# Redesigning a minibinder against a Hathewaya sensory transduction regulator

The target is a bacterial sensory transduction regulator from Hathewaya, possibly a single domain of it.

Target sequence: MKKVDIFESFIVEKEIEDAFEKAVQDDVHYYKSVFQNQFGNFEYCVIIYPTPVVEVITKVIDLTGHKAISKALETINEFNMRSKGIKYYIDKRNNVSVTYEFVGSDEEFDPDKVLGTALAYFKAMEKDMAELMIILEKEKSKVTN

Starting minibinder: MTKEERDELYRNQLRVAKEYFKLAAEGKRPPSPDAGSESVNEVVERHLEDMAEYYDPRGRPRE

The predicted pose of the binder on its target:
Amino acid sequence: MKKVDIFESFIVEKEIEDAFEKAVQDDVHYYKSVFQNQFGNFEYCVIIYPTPVVEVITKVIDLTGHKAISKALETINEFNMRSKGIKYYIDKRNNVSVTYEFVGSDEEFDPDKVLGTALAYFKAMEKDMAELMIILEKEKSKVTN
Amino acid sequence: MTKEERDELYRNQLRVAKEYFKLAAEGKRPPSPDAGSESVNEVVERHLEDMAEYYDPRGRPRE
């Protein structure tokens, strides 16, 4: 049974099928949704590749217009040091992105663990987001003459 | 996390997502602070574009 079939059965069983918009391209399956925390709504995607990889990705902060990219890098390095499963990075468009990945066979794939853990991490990262937003605000208030 | 806590997480996920997609379909997508205004499709497309140097469209590493 392929990971896609396992995931589809899981979201039906958990009655969350309507939480996702689905797309397919090049045998890559995308399940797009949103999570909510104290900072608002954040769009995320579960990406099931024909390789052993499943990604869960989101974009949480747009750094465009901030003068604090260097400070943001230092801060997310600290987050990554203390993280037990998610990765923060600044993408090519200066967004702070967060990923959670599973690598394994169809037989090893447990969608409850993968999706449930990813959502739990997205909720828990409110603290990291709050810390980063404070740092960005401090840097924004510095005036360069 | 207990089974009950995880099941509640999924129910909350469904509720939030359904409301979000309903508003988005009406042209009233709720804003996200500092996340910009990009749609889910644009976020995915941008991610794939950024990764295209390293991976083919099926997610296999390029040589």
């Amino acid at each position: 049974m392929k990971k896609v079939d396992i995931f589809e059965s899981f979201i039906v069983e958990k009655e969350i099928e309507d939480a996702f918009e689905k797309a397919v391209q090049d045998d890559v399956h995308y399940y797009k949704s949103v999570f909510q925390n104290q900072f608002g709504n954040f769009e995320y995607c579960v990406i099931i590749y024909p390789t052993p990889v499943v990604e869960v990705i989101t974009k949480v902060i747009d750094l465009t217009g901030h003068k604090a990219i260097s400070k943001a890098l230092e801060t997310i390095n600290e987050f990554n040091m203390r993280s037990k499963g998610i990765k923060y990075y600044i993408d090519k468009r200066n967004n702070v992105s967060v990923t959670y990945e599973f690598v394994g066979s169809d037989e090893e794939f447990d969608p409850d663990k993968v999706l449930g853990t990813a959502l739990a991490y997205f909720k828990a990262m409110e603290k990291d987001m709050a810390e980063l937003m404070i740092i960005l605000e401090k840097e924004k208030s510095k005036v360069t003459n | 996390m207990t089974k009950e806590e995880r099941d509640e997480l999924y129910r909350n996920q469904l509720r939030v997502a359904k409301e979000y997609f309903k508003l988005a379909a009406e042209g009233k997508r709720p804003p996200s602070p500092d996340a910009g205004s990009e749609s889910v499709n644009e976020v995915v497309e941008r991610h794939l574009e950024d990764m295209a140097e390293y991976y083919d469209p099926r997610g296999r590493p390029r040589e």

All structures here are predicted, and every change in binding is a computational model's assessment of them, not a measurement.

## Design 1

With E49→K + P57→I, the modelled interface deteriorates. Binder E49, in helix 2, loses its salt bridge to target R93, and neighbouring binder D50 loses its own. In the C-terminal loop, isoleucine fails to keep the proline's contact with target D26. Placing lysine near an arginine plausibly hurts, though either replacement could be responsible. The starting design remains the incumbent.

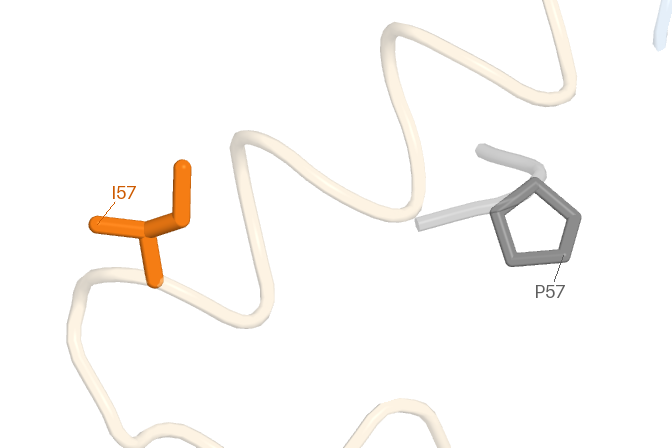
P57→I with the old binder laid onto the new pose, old side chain gray and new orange; target residues, blue in these close-ups, are too distant to be drawn. Dashes in these pictures mark polar contacts in a single prediction; only those that persist from model to model count as bonds in the text.

## Design 2

P33→V + S39→H underperforms in silico by a wide margin. Both positions lie in the binder's central loop, where P33 rests against target F39 and S39 only grazes target E43. The variant cannot be placed reliably, so it is only a guess that the loop needs proline's rigidity or serine's small size.

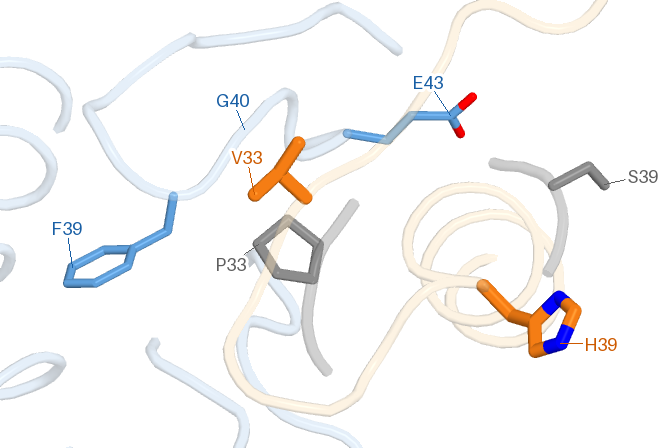
P33→V + S39→H with target F39, G40 and E43.

## Design 3

Y20→F + R46→K + Y54→M is predicted to destabilize the complex. In the incumbent, Y20 of helix 1 lies against target V34 and N41 and hydrogen-bonds to E43, a bond phenylalanine cannot make. In binder helix 2, R46 sits against target R93 and Y54 hardly reaches target K92. The missing hydroxyl is a candidate cause, but the new pose is too uncertain to tell.

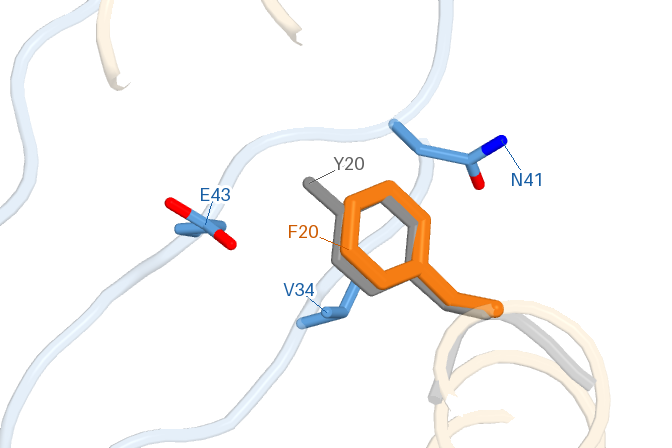
Y20→F with target V34, N41 and E43.

## Design 4

The modelled interface deteriorates with D34→W + E53→T. Binder D34, in the central loop, makes a backbone hydrogen bond with target D62, while binder E53 in helix 2 pairs with target K92. Threonine cannot form that salt bridge, and tryptophan may be too bulky for the loop. No trustworthy pose emerges to test either idea.

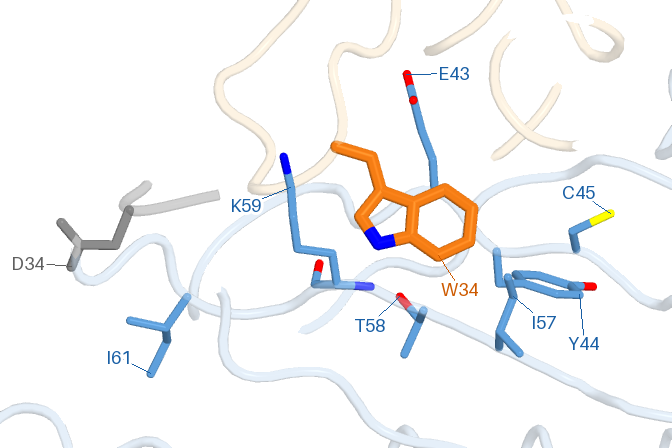
D34→W, with the variant laid onto the earlier pose, beside target E43, Y44, C45, I57, K59 and I61.

## Design 5

F21→Q + V43→I performs about level with the incumbent in silico and is not kept. In binder helix 1, the F21 ring contacts target F20, E21 and S33, whereas glutamine hydrogen-bonds to the backbone of target D18. In helix 2, isoleucine meets target K32 and C45, where valine met K59. The gains and losses appear to offset each other.

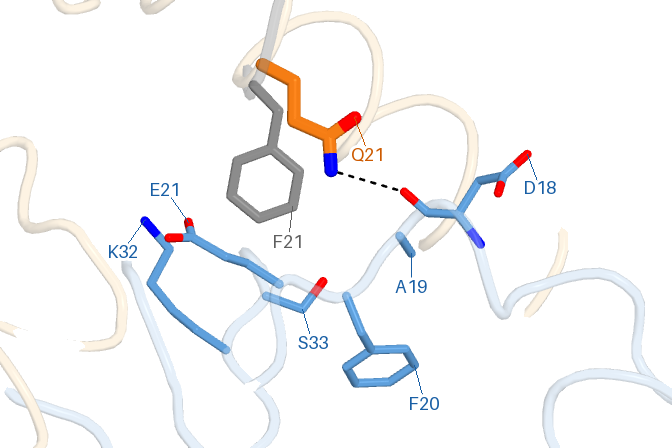
F21→Q with target D18, A19, F20, E21, K32 and S33.

## Design 6

Y20→K + F21→G + R58→N leaves the modelled interface essentially unchanged, so the incumbent stays. Binder K20 trades the tyrosine's packing and hydrogen bond for a salt bridge to target E43, and G21 makes no lasting contact. In the C-terminal loop, N58 loses the salt bridge to target D27 but still bonds to the backbone of target D26. Neither aromatic ring seems indispensable in this combination.

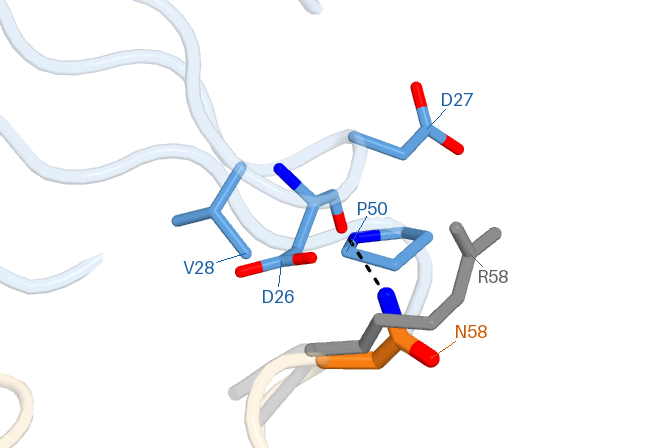
R58→N with target D26, D27, V28 and P50.

## Design 7

A35→Y + R60→S is predicted to destabilize the complex severely. Binder A35 tucks against target F42 from the central loop, while R60, near the binder's C-terminus, only brushes target T51. Tyrosine may overfill a space suited to a methyl group, although the variant's placement is unreliable.

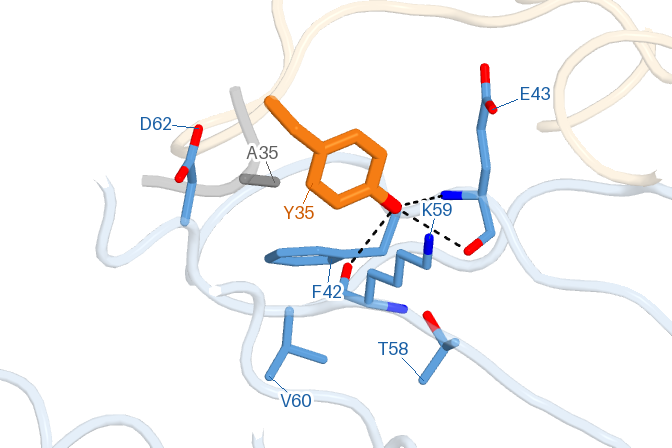
A35→Y with target F42, E43, T58, K59, V60 and D62.

## Design 8

The pair E49→K + Y54→S underperforms badly in silico. It again reverses the binder charge facing target R93, and it removes a helix 2 ring that scarcely touches target K92. The model finds no convincing pose. Both designs containing K49 fall behind, which suggests that the acid matters without isolating its effect.

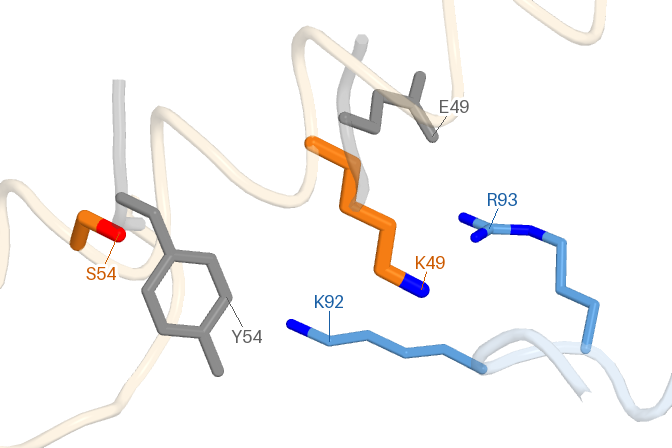
E49→K + Y54→S, with the variant laid onto the earlier pose, beside target K92 and R93.

## Design 9

Under R6→M + D50→I, the modelled interface deteriorates. Methionine in binder helix 1 keeps the contact with target G116 but loses arginine's salt bridge and hydrogen bond to target D112. In helix 2, isoleucine gives up the aspartate's hold on target K92 and R93, and binder E49 also lets go of R93. These charged patches seem poorly served by hydrophobic side chains.

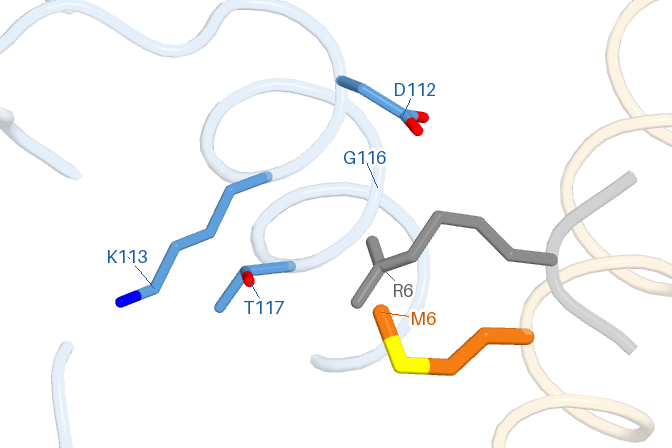
R6→M with target D112, K113, G116 and T117.

## Design 10

L9→D + D50→N underperforms the incumbent in silico. The first replacement puts a charge where binder helix 1 meets hydrophobic target L119. The second neutralizes a salt-bridge partner of target R93, while also removing possible repulsion from target D91. Either could be costly, and the resulting pose is too doubtful to interpret.

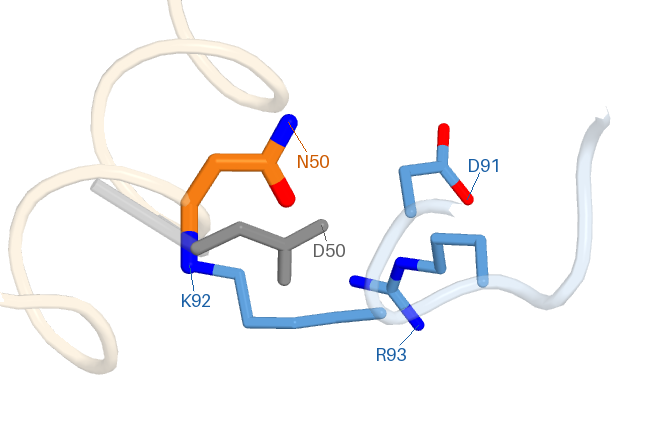
D50→N with target D91, K92 and R93.

## Design 11

With F21→V + E38→K, the modelled interface deteriorates sharply. The binder loses the ring beside target F20, E21 and S33, and its central loop gains a positive charge at a position loosely touching target E43 and K59. Since glutamine and glycine were tolerated at binder position 21, suspicion leans toward the lysine, but there is no dependable pose to confirm it.

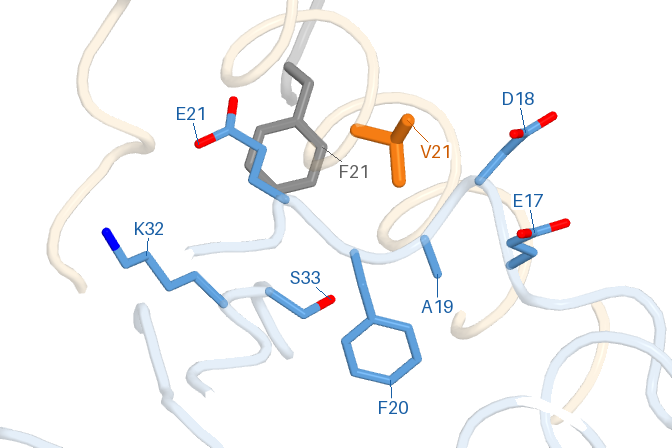
F21→V, with the variant laid onto the earlier pose, beside target D18, A19, F20, E21, K32 and S33.

## Design 12

V40→I + L48→R + R58→Q is predicted to stabilize the complex and becomes the incumbent. In binder helix 2, I40 keeps valine's contact with target K32 and leaves E43 to reach across E21, K22, A23 and Y30. Binder R48 exchanges leucine's contact with target Y30 for one with Q25 and a salt bridge to D26. Binder Q58 drops the bridge to target D27 but keeps the bond to D26's backbone.

The central loop also gains hydrogen bonds to target K32 and E43. Wider packing and the new charge pair plausibly help, though the credit cannot be divided.

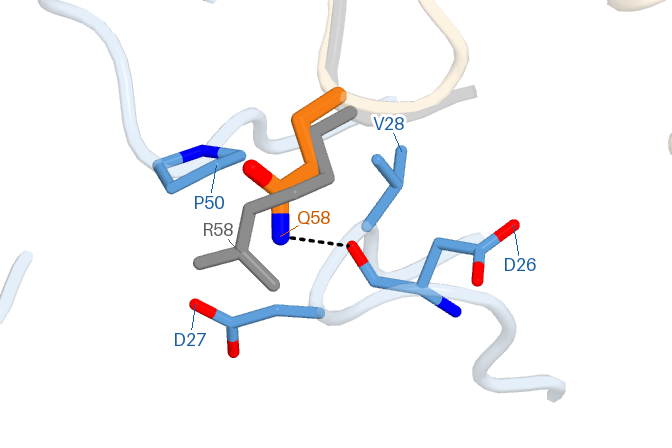
R58→Q with target D26, D27, V28 and P50.

## Design 13

The modelled interface improves with P31→Q + D34→L, and both replacements are carried forward. In the binder's central loop, P31 had only marginal contact with target N41, and Q31 finds no steady partner. Binder L34 retains the backbone bond to target D62 and adds packing against F39, F42, I61 and M133. Leucine suits this hydrophobic patch better than aspartate, making it the likelier contributor. The earlier tryptophan may have been too large.

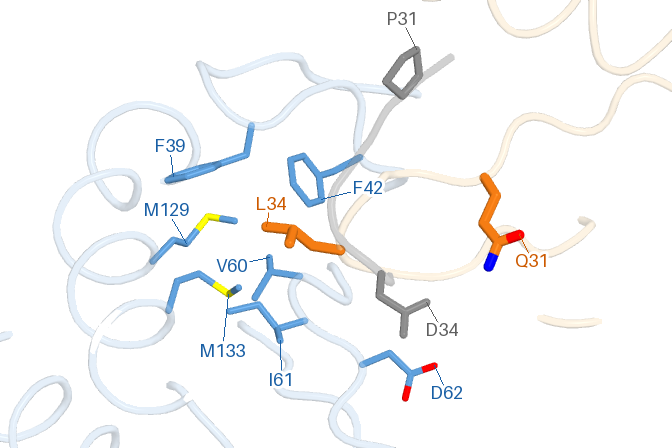
D34→L + P31→Q with target F39, F42, I61, D62, M129 and M133.

## Design 14

L9→K + Y10→H + V44→A underperforms in silico. In binder helix 1, K9 abandons target L119. Binder Y10 had nestled among target F10, K14, I16, L115 and G116 while hydrogen-bonding to D112, but histidine only skims this pocket. In helix 2, A44 keeps target Y30 and loses Q25. All three give up packing, with the pocket probably the greatest loss.

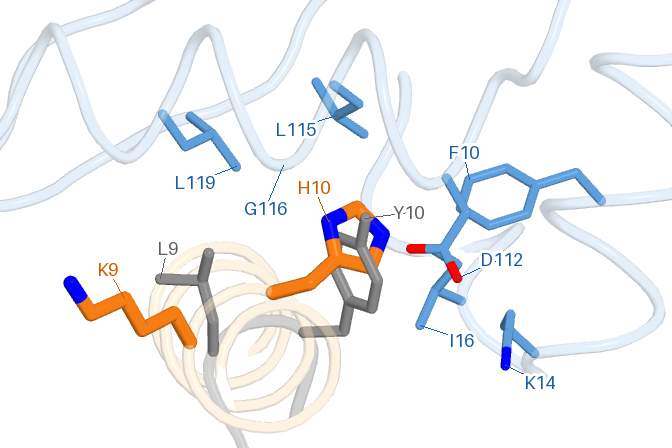
Y10→H + L9→K with target F10, K14, I16, D112, L115, G116 and L119.

## Design 15

V16→I + E38→Q outperforms the incumbent in silico by a large margin and takes its place. In binder helix 1, isoleucine touches target Q36 just as valine did. In the central loop, Q38 preserves the backbone hydrogen bonds to target K32 and E43. It sheds glutamate's salt bridge with target K59, but also its like-charge clash with E43. Relieved repulsion may help, although these modest contact changes do not fully explain so large a gain.

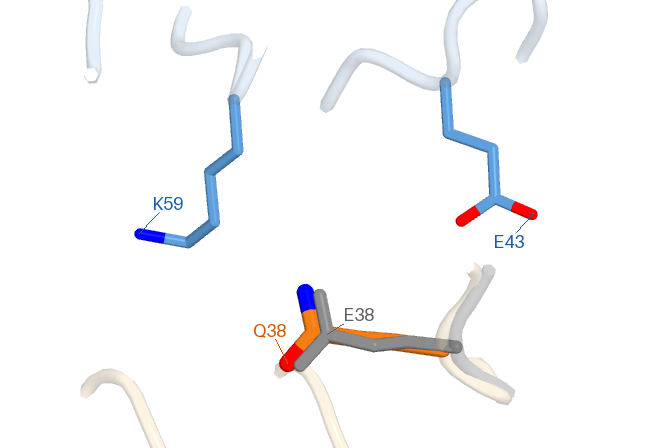
E38→Q with target E43 and K59.

## Design 16

L14→F + E49→D is predicted to destabilize the complex greatly. Binder L14 fits against target I16, D18 and A19, whereas phenylalanine keeps I16 and shifts to L115. Binder R6 also loses its bonds to target D112. The shorter binder D49 still pairs with target R93 and adds a backbone hydrogen bond with K92, so a bulky ring disturbing helix 1 is the more plausible cause.

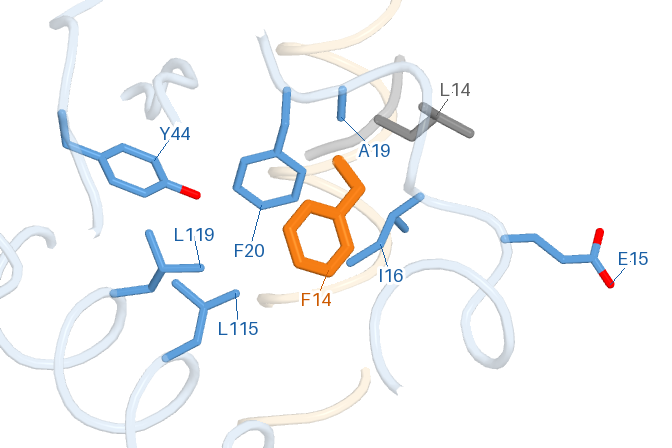
L14→F with target I16, A19, F20, Y44, L115 and L119.

## Design 17

After Y10→A + F21→D + I40→L, the modelled interface deteriorates steeply. Binder A10 vacates the tyrosine's pocket, loses its hydrogen bonds to target D112 and barely reaches target I16. Binder D21 gives up the ring's contacts with target E21, K32 and V34. Binder L40 keeps target A23 and K32 and adds E21 and K22. The emptied pocket is the leading suspect, consistent with the earlier histidine, though an acid near target E21 may contribute.

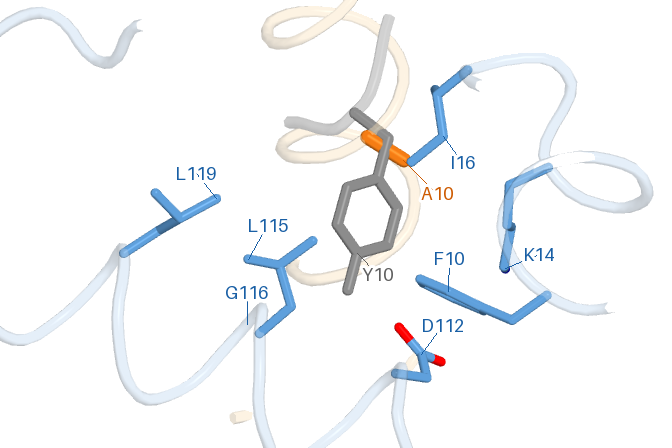
Y10→A with target F10, K14, I16, D112, L115, G116 and L119.

## What the target wants from a binder

Design 15 is the best overall, with a confidently modelled interface, and it far outperforms the starting design in silico. It carries V16→I + P31→Q + D34→L + E38→Q + V40→I + L48→R + R58→Q.

Final sequence: MTKEERDELYRNQLRIAKEYFKLAAEGKRPQSPLAGSQSINEVVERHREDMAEYYDPQGRPRE

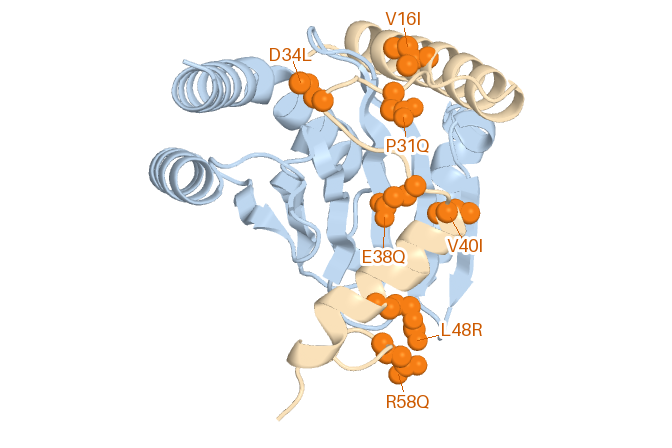
The final complex, with the target pale blue, the binder pale orange and side chains that differ from the start as orange spheres.

Because the replacements come in groups, each preference is an inference. In binder helix 1, the predictions favor tyrosine at 10 to fill the pocket around target F10, I16 and L115, with arginine at 6 paired to target D112. They favor leucines at 9 and 14, against target L119 and I16 respectively. Binder position 20 seems to suit a hydrogen-bond donor for target E43, while 21 is more permissive.

In the binder's central loop, they favor leucine at 34 and a small residue at 35 against the hydrophobic patch around target F42. Neutral glutamine is preferred at 38, where the backbone bonds to target K32 and E43.

In binder helix 2, they favor isoleucine at 40 against target A23 and K32, arginine at 48 for target D26, and acids at 49, 50 and 53 facing target K92 and R93. Binder position 58 can bond to the target's D26 backbone without a charge.

The predictions argue against shrinking binder Y10, charging position 9, placing large rings at 14, 34 or 35, putting lysine at 38, and removing the acids that face the target's basic loop.